A proline, a residue that rarely sits within a helix, marks one side of this site, amid leucines and acidic side chains. The target is a four-helix bundle protein from an unclassified Chloroflexota bacterium, possibly one domain of it, and the binder is a nanobody. Every structure and binding effect described here is computed, not measured.

Target: MGQALAPPQKAIHSYEDIEAFQRAMTLLKPIHELALSLPDYERFDLASQMRRACKSIPANIAEGYGKKRSAKDFRSYLANALGSTNELLVHLQIAQSLGYIKVEESETLIDDYRIVGKQLTRLMERWR

Starting nanobody: QVQLQESGGGLVQAGSSLRLACAATGSISRIFYMGWYRQAPGKQRGMVAIIFSWGRTKYADSVKGRFTISRDNAKNTVYLQMNSLKPEDTATYYCHANAFGADTGSSRLQDYWGQGTQVTVSS

Predicted starting complex, target first:
Amino acid sequence: MGQALAPPQKAIHSYEDIEAFQRAMTLLKPIHELALSLPDYERFDLASQMRRACKSIPANIAEGYGKKRSAKDFRSYLANALGSTNELLVHLQIAQSLGYIKVEESETLIDDYRIVGKQLTRLMERWR
Amino acid sequence: QVQLQESGGGLVQAGSSLRLACAATGSISRIFYMGWYRQAPGKQRGMVAIIFSWGRTKYADSVKGRFTISRDNAKNTVYLQMNSLKPEDTATYYCHANAFGADTGSSRLQDYWGQGTQVTVSS
């Protein structure tokens, strides 16, 4: 295993340099605030699932980076992060569909998580 | 209680610039987004520009490239820099905040509106 990192547009010297990680980290606070705004009966249901999914994304990126010498292992963790991203997109759509949050509260977060998903896909494609 | 104080409106000639400011004061807790809406006579109130707590911005197509929204996080204040003003920009501009109310322990995001400031652009 020679090269541990693909040569990106920007150098990657730690998982903190990964664009998907950076974006996922900036979104943690607004997700927790939206989760808090849900009805009390969702506190340990939909709200809990939202909080867990948004944390799982950067956690999987960082864990996979620790195993980046194996492209297969790194891509597997990135796929898990992508799965959690898609799960969270669905939770936001559910919250909107049930009338818990407005389009203006969810739309831009949905768009930002779609960007996270694309960033993860591009990283997986580059890491061979 | 949350209060939104707007400033910076006025009468200007086409091509001029104006800068609106809106400070959120009172018992406000954690702003989710703030921004500006406008309403011309006989029209519905429409979004002009929004800035979210994580820095993402949105603009109406009609103002993109001419208007810039920014935020001073320390002061809960947003600014709208309006360049290259056109007569079509004439409207009452309303500050808006989507935020938690502070004193009831409310877990719900609520919408707050300023009283509006008039911007009139003459040709």
């Amino acid at each position: 295993m020679g090269q541990a990192l693909a040569p990106p547009q920007k150098a990657i010297h730690s998982y903190e340099d990964i664009e998907a990680f950076q974006r996922a980290m900036t979104l943690l606070k607004p997700i927790h605030e939206l989760a808090l705004s849900l009805p009390d009966y969702e506190r340990f249901d939909l709200a809990s699932q939202m909080r867990r999914a948004c944390k799982s994304i950067p956690a999987n990126i960082a864990e996979g980076y620790g195993k980046k010498r194996s492209a297969k292992d790194f891509r597997s963790y990135l796929a898990n992060a992508l799965g959690s991203t898609n799960e969270l997109l669905v939770h936001l759509q559910i919250a909107q569909s049930l009338g818990y949050i407005k389009v203006e509260e969810s739309e831009t977060l949905i768009d930002d998580y779609r960007i996270v998903g694309k960033q993860l896909t591009r990283l997986m494609e580059r890491w061979r | 209680q949350v209060q939104l104080q707007e400033s910076g409106g006025g009468l200007v000639q086409a091509g001029s610039s104006l800068r609106l400011a809106c400070a959120a004061t009172g018992s406000i807790s954690r702003i989710f987004y703030m921004g500006w809406y406008r309403q011309a006579p006989g029209k519905q109130r429409g979004m002009v520009a929004i800035i979210f707590s994580w820095g993402r911005t949105k603009y109406a197509d009609s103002v993109k490239g001419r208007f810039t929204i920014s935020r001073d996080n320390a002061k809960n204040t947003v600014y709208l820099q309006m360049n290259s003003l056109k007569p079509e920009d004439t409207a009452t501009y309303y500050c808006h905040a989507n935020a938690f109310g502070a004193d009831t322990g409310s877990s719900r995001l609520q919408d707050y509106w300023g009283q509006g400031t008039q911007v009139t652009v003459s040709s």

Numbering runs sequentially along each chain, not by an antibody scheme. The proline is the target's Pro30.

## Design 1: position 52

Problem: What does F52L do in CDR2?

Solution: The modelled interaction is essentially unchanged. Leucine rests against target Thr108 as phenylalanine does, so this contact seems not to need a ring. Phe52 stays.

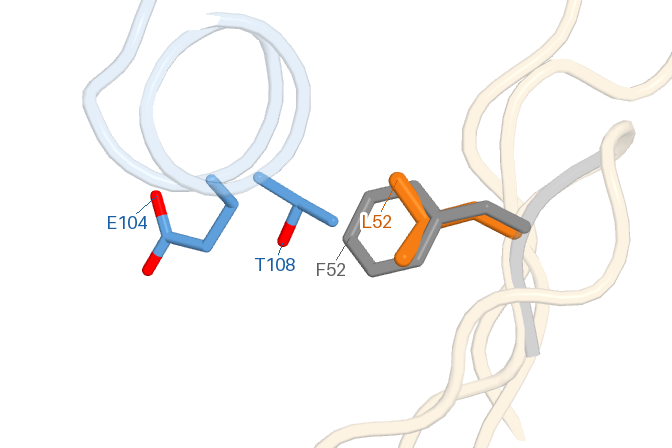
F52L near target Glu104 and Thr108, with the old side chain gray, the new one orange and target residues blue. Each close-up shows one of several predicted models, with close polar atoms joined by dashes; only those that persist from model to model count as bonds in the text.

## Design 2: CDR2 and CDR3

Problem: How does W54L+N98D+S107D+L109Y fare?

Solution: It is a far poorer predicted binder, with no reliable placement on the target. Binder Trp54 ordinarily covers target Leu27, Pro30, Thr108 and Leu109 and hydrogen-bonds to Asp112. Leucine is smaller and cannot donate that bond, while the binder's new Asp98 would face target Glu105. Either could contribute.

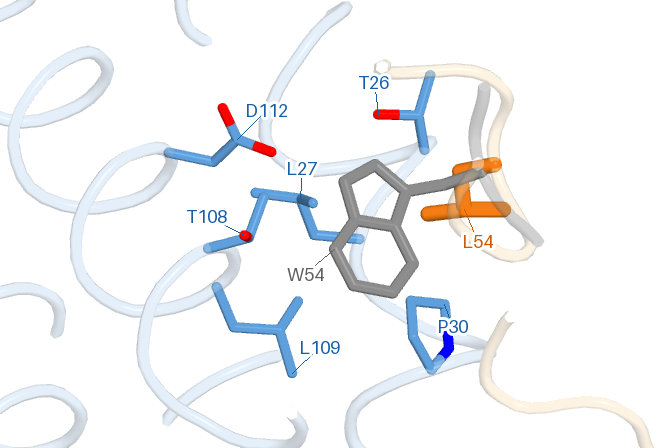
W54L laid onto the earlier pose, near target Leu27, Pro30 and Asp112.

## Design 3: across the loops

Problem: What follows from F32P+R56K+N98K+R108T?

Solution: The calculation strongly disfavors it, and no dependable pose emerges. The swaps remove the binder's Phe32 ring from target Pro30, Leu34 and Glu105, and alter its partners for target Asp112 and Glu105. No single swap can be blamed.

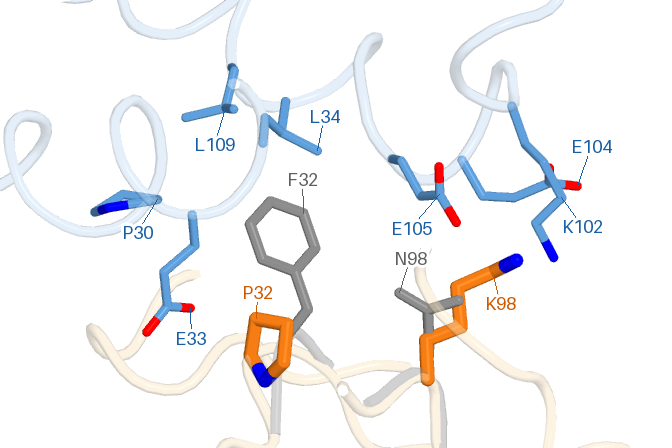
F32P and N98K laid onto the earlier pose, near target Pro30, Leu34 and Glu105.

## Design 4: charged positions

Problem: How does the binder respond to R56F+K58N+R108D+D111E?

Solution: The set is predicted to be very damaging, leaving the pose uncertain. Binder Arg56 and Lys58 form salt bridges with target Asp112 and Glu107, which their neutral replacements cannot do. Stripping positive charge beside an acidic helix is a plausible cause.

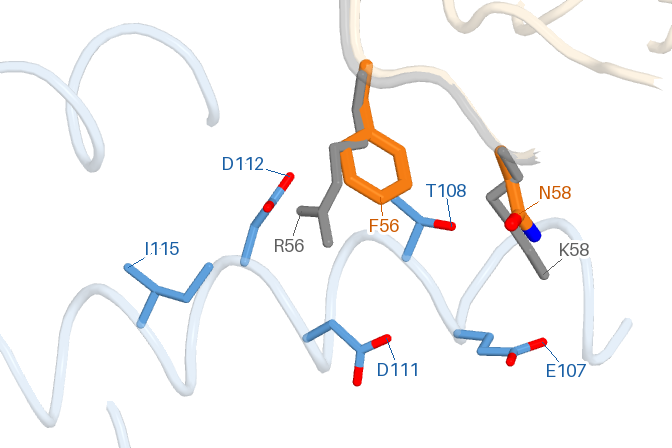
R56F and K58N laid onto the earlier pose, near target Glu107 and Asp112.

## Design 5: positions 98 and 100

Problem: What does N98H+F100R change in CDR3?

Solution: The pair is predicted to be tolerated, without a gain. Binder His98 keeps the hydrogen bond to target Glu105 and also touches Lys102. Binder Arg100 trades packing on target Glu33, Leu36 and Ser37 for a salt bridge with Glu33. Gains and losses may cancel, and the starting design remains the best so far.

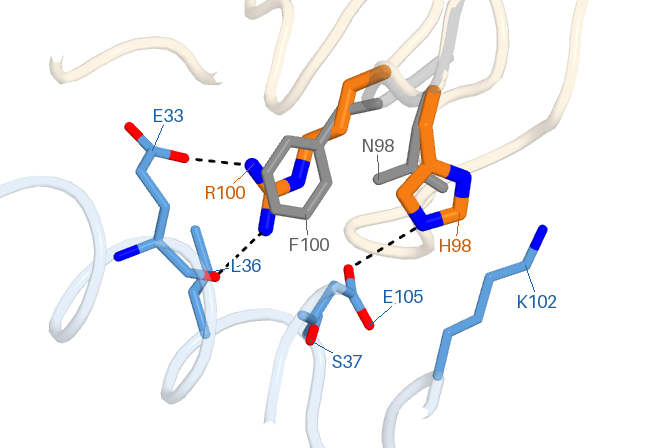
N98H and F100R near target Glu33, Lys102 and Glu105.

## Design 6: position 58

Problem: Does K58R matter, given that it preserves the charge?

Solution: The modelled interaction gets stronger. Arginine retains the salt bridge with target Glu107, packs against that residue and adds a hydrogen bond to Thr108. Its broad guanidinium group probably engages neighboring partners more readily than lysine's amine. This becomes the best design so far.

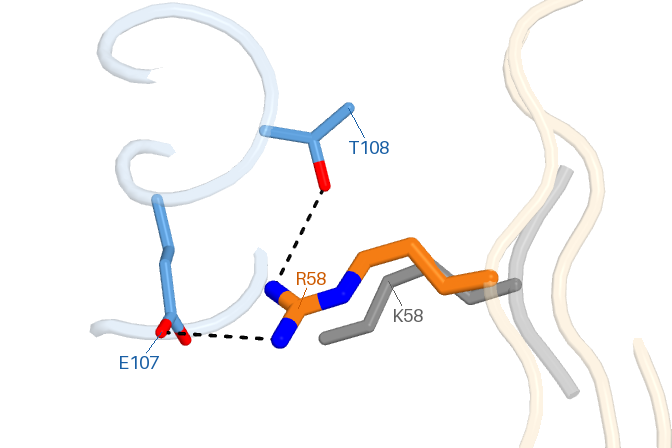
K58R beside target Glu107 and Thr108.

## Design 7: positions 33 and 98

Problem: What happens with Y33S+N98H?

Solution: The result is a better predicted binder, and both swaps are carried forward. Binder Ser33 gives up tyrosine's contact with target Glu104 and Glu105, while binder Met47 and Ile50 now meet Glu104. Binder His98 again hydrogen-bonds to target Glu105 and touches Lys102. Removing the bulky ring may let the surfaces settle differently, though neither swap is tested alone.

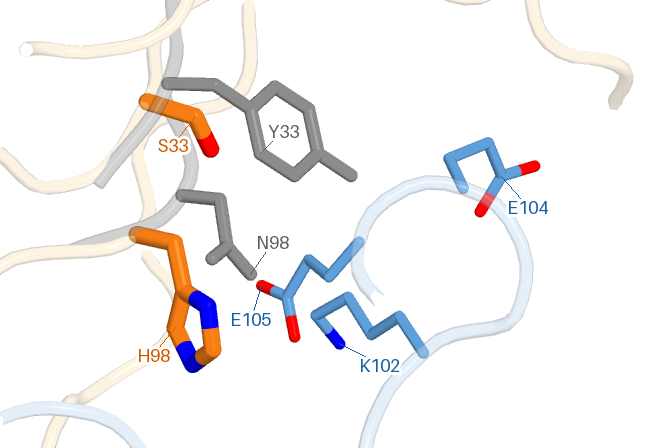
Y33S and N98H near target Lys102, Glu104 and Glu105.

## Design 8: positions 50 and 54

Problem: How does I50A+W54R compare with the best design so far?

Solution: It is heavily disfavored by the calculation, with no convincing docked arrangement. Alanine shortens a side chain that touches target Glu104. Arginine could in principle pair with target Asp112, but seems a poor substitute for tryptophan over the nonpolar Leu27, Pro30 and Leu109.

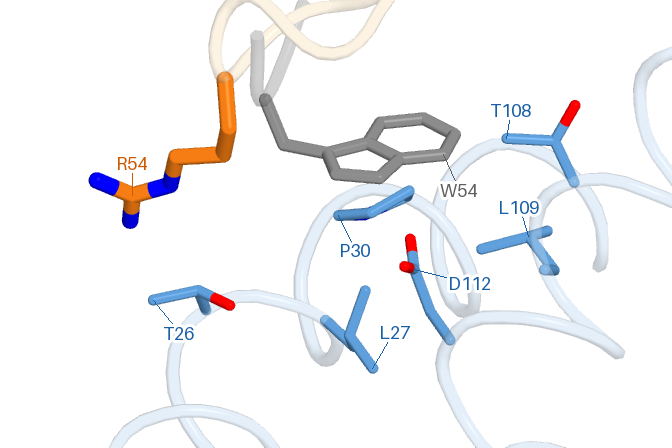
W54R laid onto the earlier pose, near target Leu27, Pro30, Leu109 and Asp112.

## Design 9: across the loops

Problem: What is the effect of R30N+F32M+R56N+L109Y?

Solution: The modelled interaction gets much weaker, and the pose is unresolved. The binder gives up its Phe32 ring and the salt bridges from Arg56 to target Asp111 and Asp112, either of which may matter. It also loses Arg30's pairing with target Glu33 and puts a bulkier residue beside target Ser37.

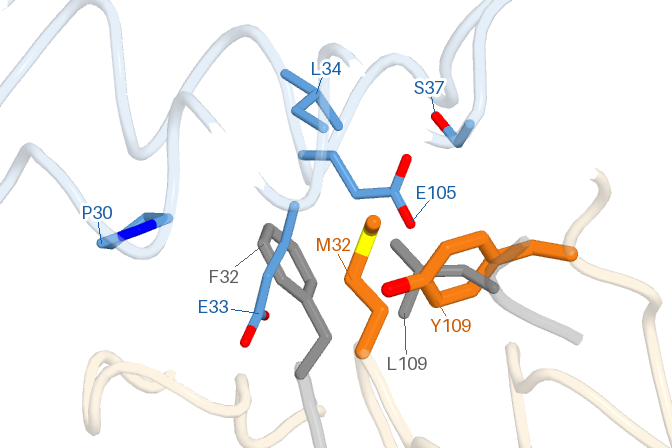
F32M and L109Y near target Pro30, Leu34 and Ser37.

## Design 10: positions 52 and 58

Problem: Where do the conservative swaps F52Y+R58K lead?

Solution: They give a much poorer predicted binder that cannot be placed reliably. Lysine undoes the favored arginine, which by now bridges target Glu107 and Asp111. Yet earlier designs dock with lysine, so the tyrosine hydroxyl may also fit badly near target Glu105 and Thr108.

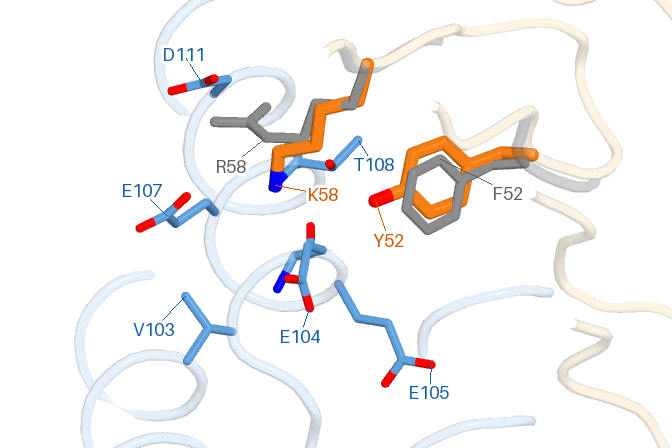
F52Y and R58K laid onto the earlier pose, near target Glu105, Glu107, Thr108 and Asp111.

## Design 11: nonpolar side chains

Problem: What comes of F32I+I50L+F100I+S107P?

Solution: The combination is predicted to be highly damaging. Binder Ile32 keeps target Pro30 and Leu34 but loses Glu33 and Glu105, and binder Ile100 makes no lasting contact. The other swaps leave their contacts much as before. Branched side chains apparently lack the reach of these rings.

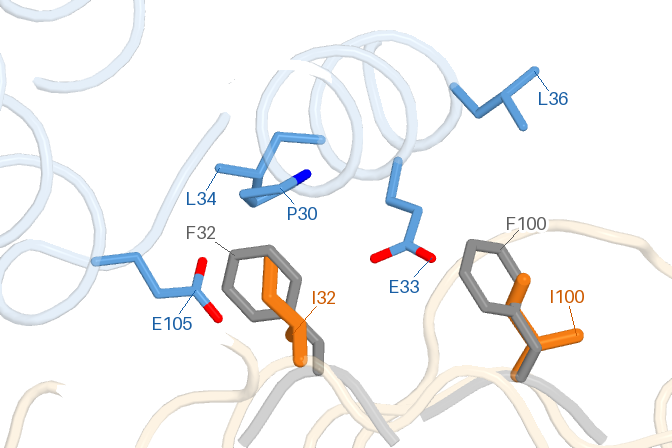
F32I and F100I near target Pro30, Glu33, Leu34 and Leu36.

## Design 12: ring for ring

Problem: How does H98Y+F100H perform in CDR3?

Solution: The modelled interaction weakens sharply. Binder Tyr98 packs against target Lys102 and Glu105 but lacks the hydrogen bond that asparagine and histidine both make. Binder His100 only grazes target Glu33 and leaves Leu36. A ring alone seems insufficient, though the two effects cannot be separated.

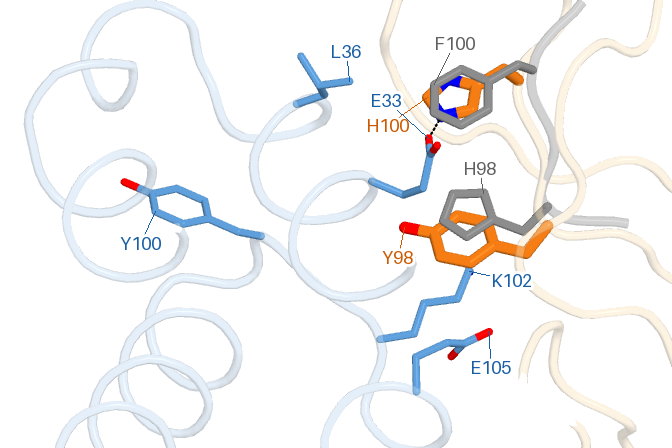
H98Y and F100H near target Glu33, Leu36, Lys102 and Glu105.

## Design 13: the periphery

Problem: What does R30S+T104G+S106D+S107P do?

Solution: It is predicted to be advantageous and becomes the best design so far. Binder Ser30 gives up a salt bridge with target Glu33 but also removes a positive charge near target Lys29. Binder positions 104 and 106 make no persistent contact, and 107 still just brushes target Leu36. Reduced repulsion or altered loop shape may help, but the contacts do not settle it.

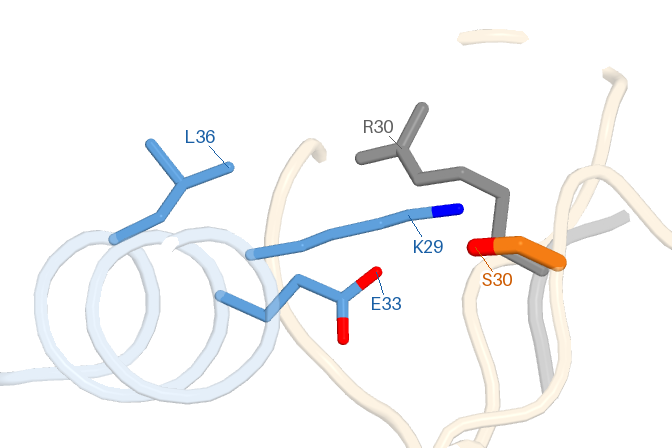
R30S near target Lys29, Glu33 and Leu36.

## Design 14: across the loops

Problem: How does F32L+R56S+R58Y+L109A turn out?

Solution: The calculation disfavors it by a wide margin. Binder Ser56 and Tyr58 hydrogen-bond to target Asp112 and Glu107, but the salt bridges are gone. Binder Leu32 leaves target Pro30 and Leu34, and binder Ala109 scarcely reaches target Ser37. Neutral hydrogen bonds apparently cannot offset these combined losses.

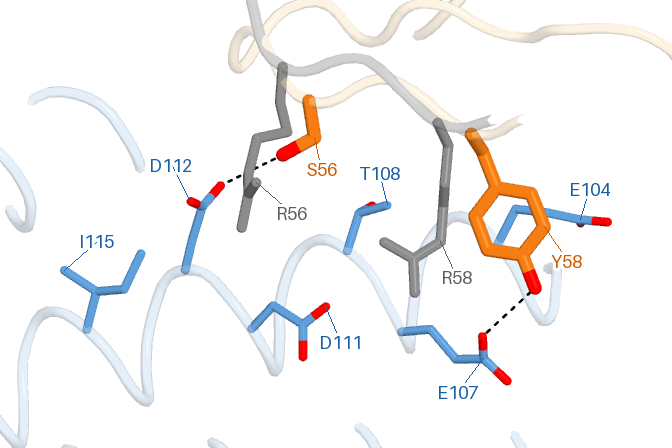
R56S and R58Y near target Glu107, Asp111 and Asp112.

## Design 15: CDR2 and CDR3

Problem: What results from W54E+R56T+F100K+P107I?

Solution: This is a far poorer predicted binder, without a trustworthy pose. Binder Glu54 would bring negative charge to the nonpolar patch beside target Asp112, just as Arg56's positive charge disappears. The ring against target Leu36 goes too, so several causes are possible.

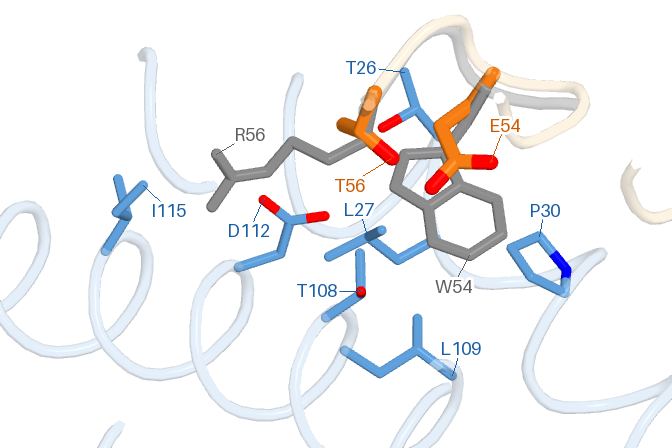
W54E and R56T laid onto the earlier pose, near target Leu27, Pro30 and Asp112.

## What the target wants

Design 13 is the best overall, carrying R30S+Y33S+K58R+N98H+T104G+S106D+S107P. It is a far better predicted binder than the start, with a confidently modelled interface.

Final nanobody: QVQLQESGGGLVQAGSSLRLACAATGSISSIFSMGWYRQAPGKQRGMVAIIFSWGRTRYADSVKGRFTISRDNAKNTVYLQMNSLKPEDTATYYCHAHAFGADGGDPRLQDYWGQGTQVTVSS

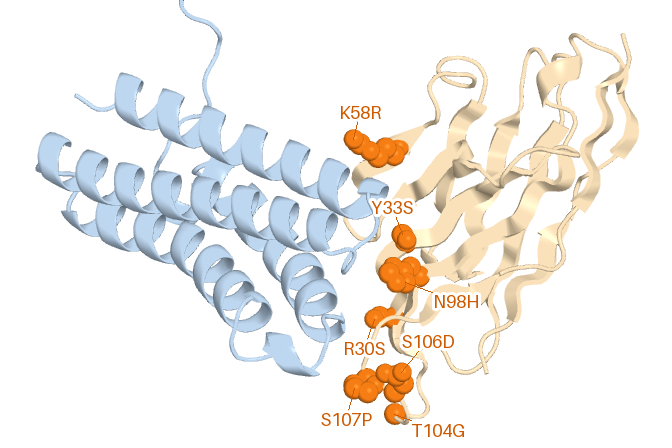
The final complex, with the target pale blue, the binder pale orange and side chains that differ from the start as orange spheres.

The predictions favor large aromatic residues around target Pro30: binder Trp54 over Leu27 and Leu109, with its hydrogen bond to Asp112, and binder Phe32 against Leu34. Along the acidic helix, they favor binder Arg56 facing target Asp112 and Arg58 facing Glu107 and Asp111. Only the preference at 58 comes from an isolated swap.

At binder position 98, they favor a hydrogen-bonding partner for target Glu105, with histidine doing well alongside a small residue at 33. Binder position 52 accepts phenylalanine or leucine. Binder Phe100 covers target Glu33 and Leu36, though arginine is tolerated there alongside His98. Binder Leu109 against target Ser37 and binder Asp111 paired with target Lys102 support the edge.

The predictions disfavor designs that replace Trp54 or Phe32, remove the positive charges at 56 and 58, or lose the hydrogen bond at 98, although each warning rests on swaps made in combination.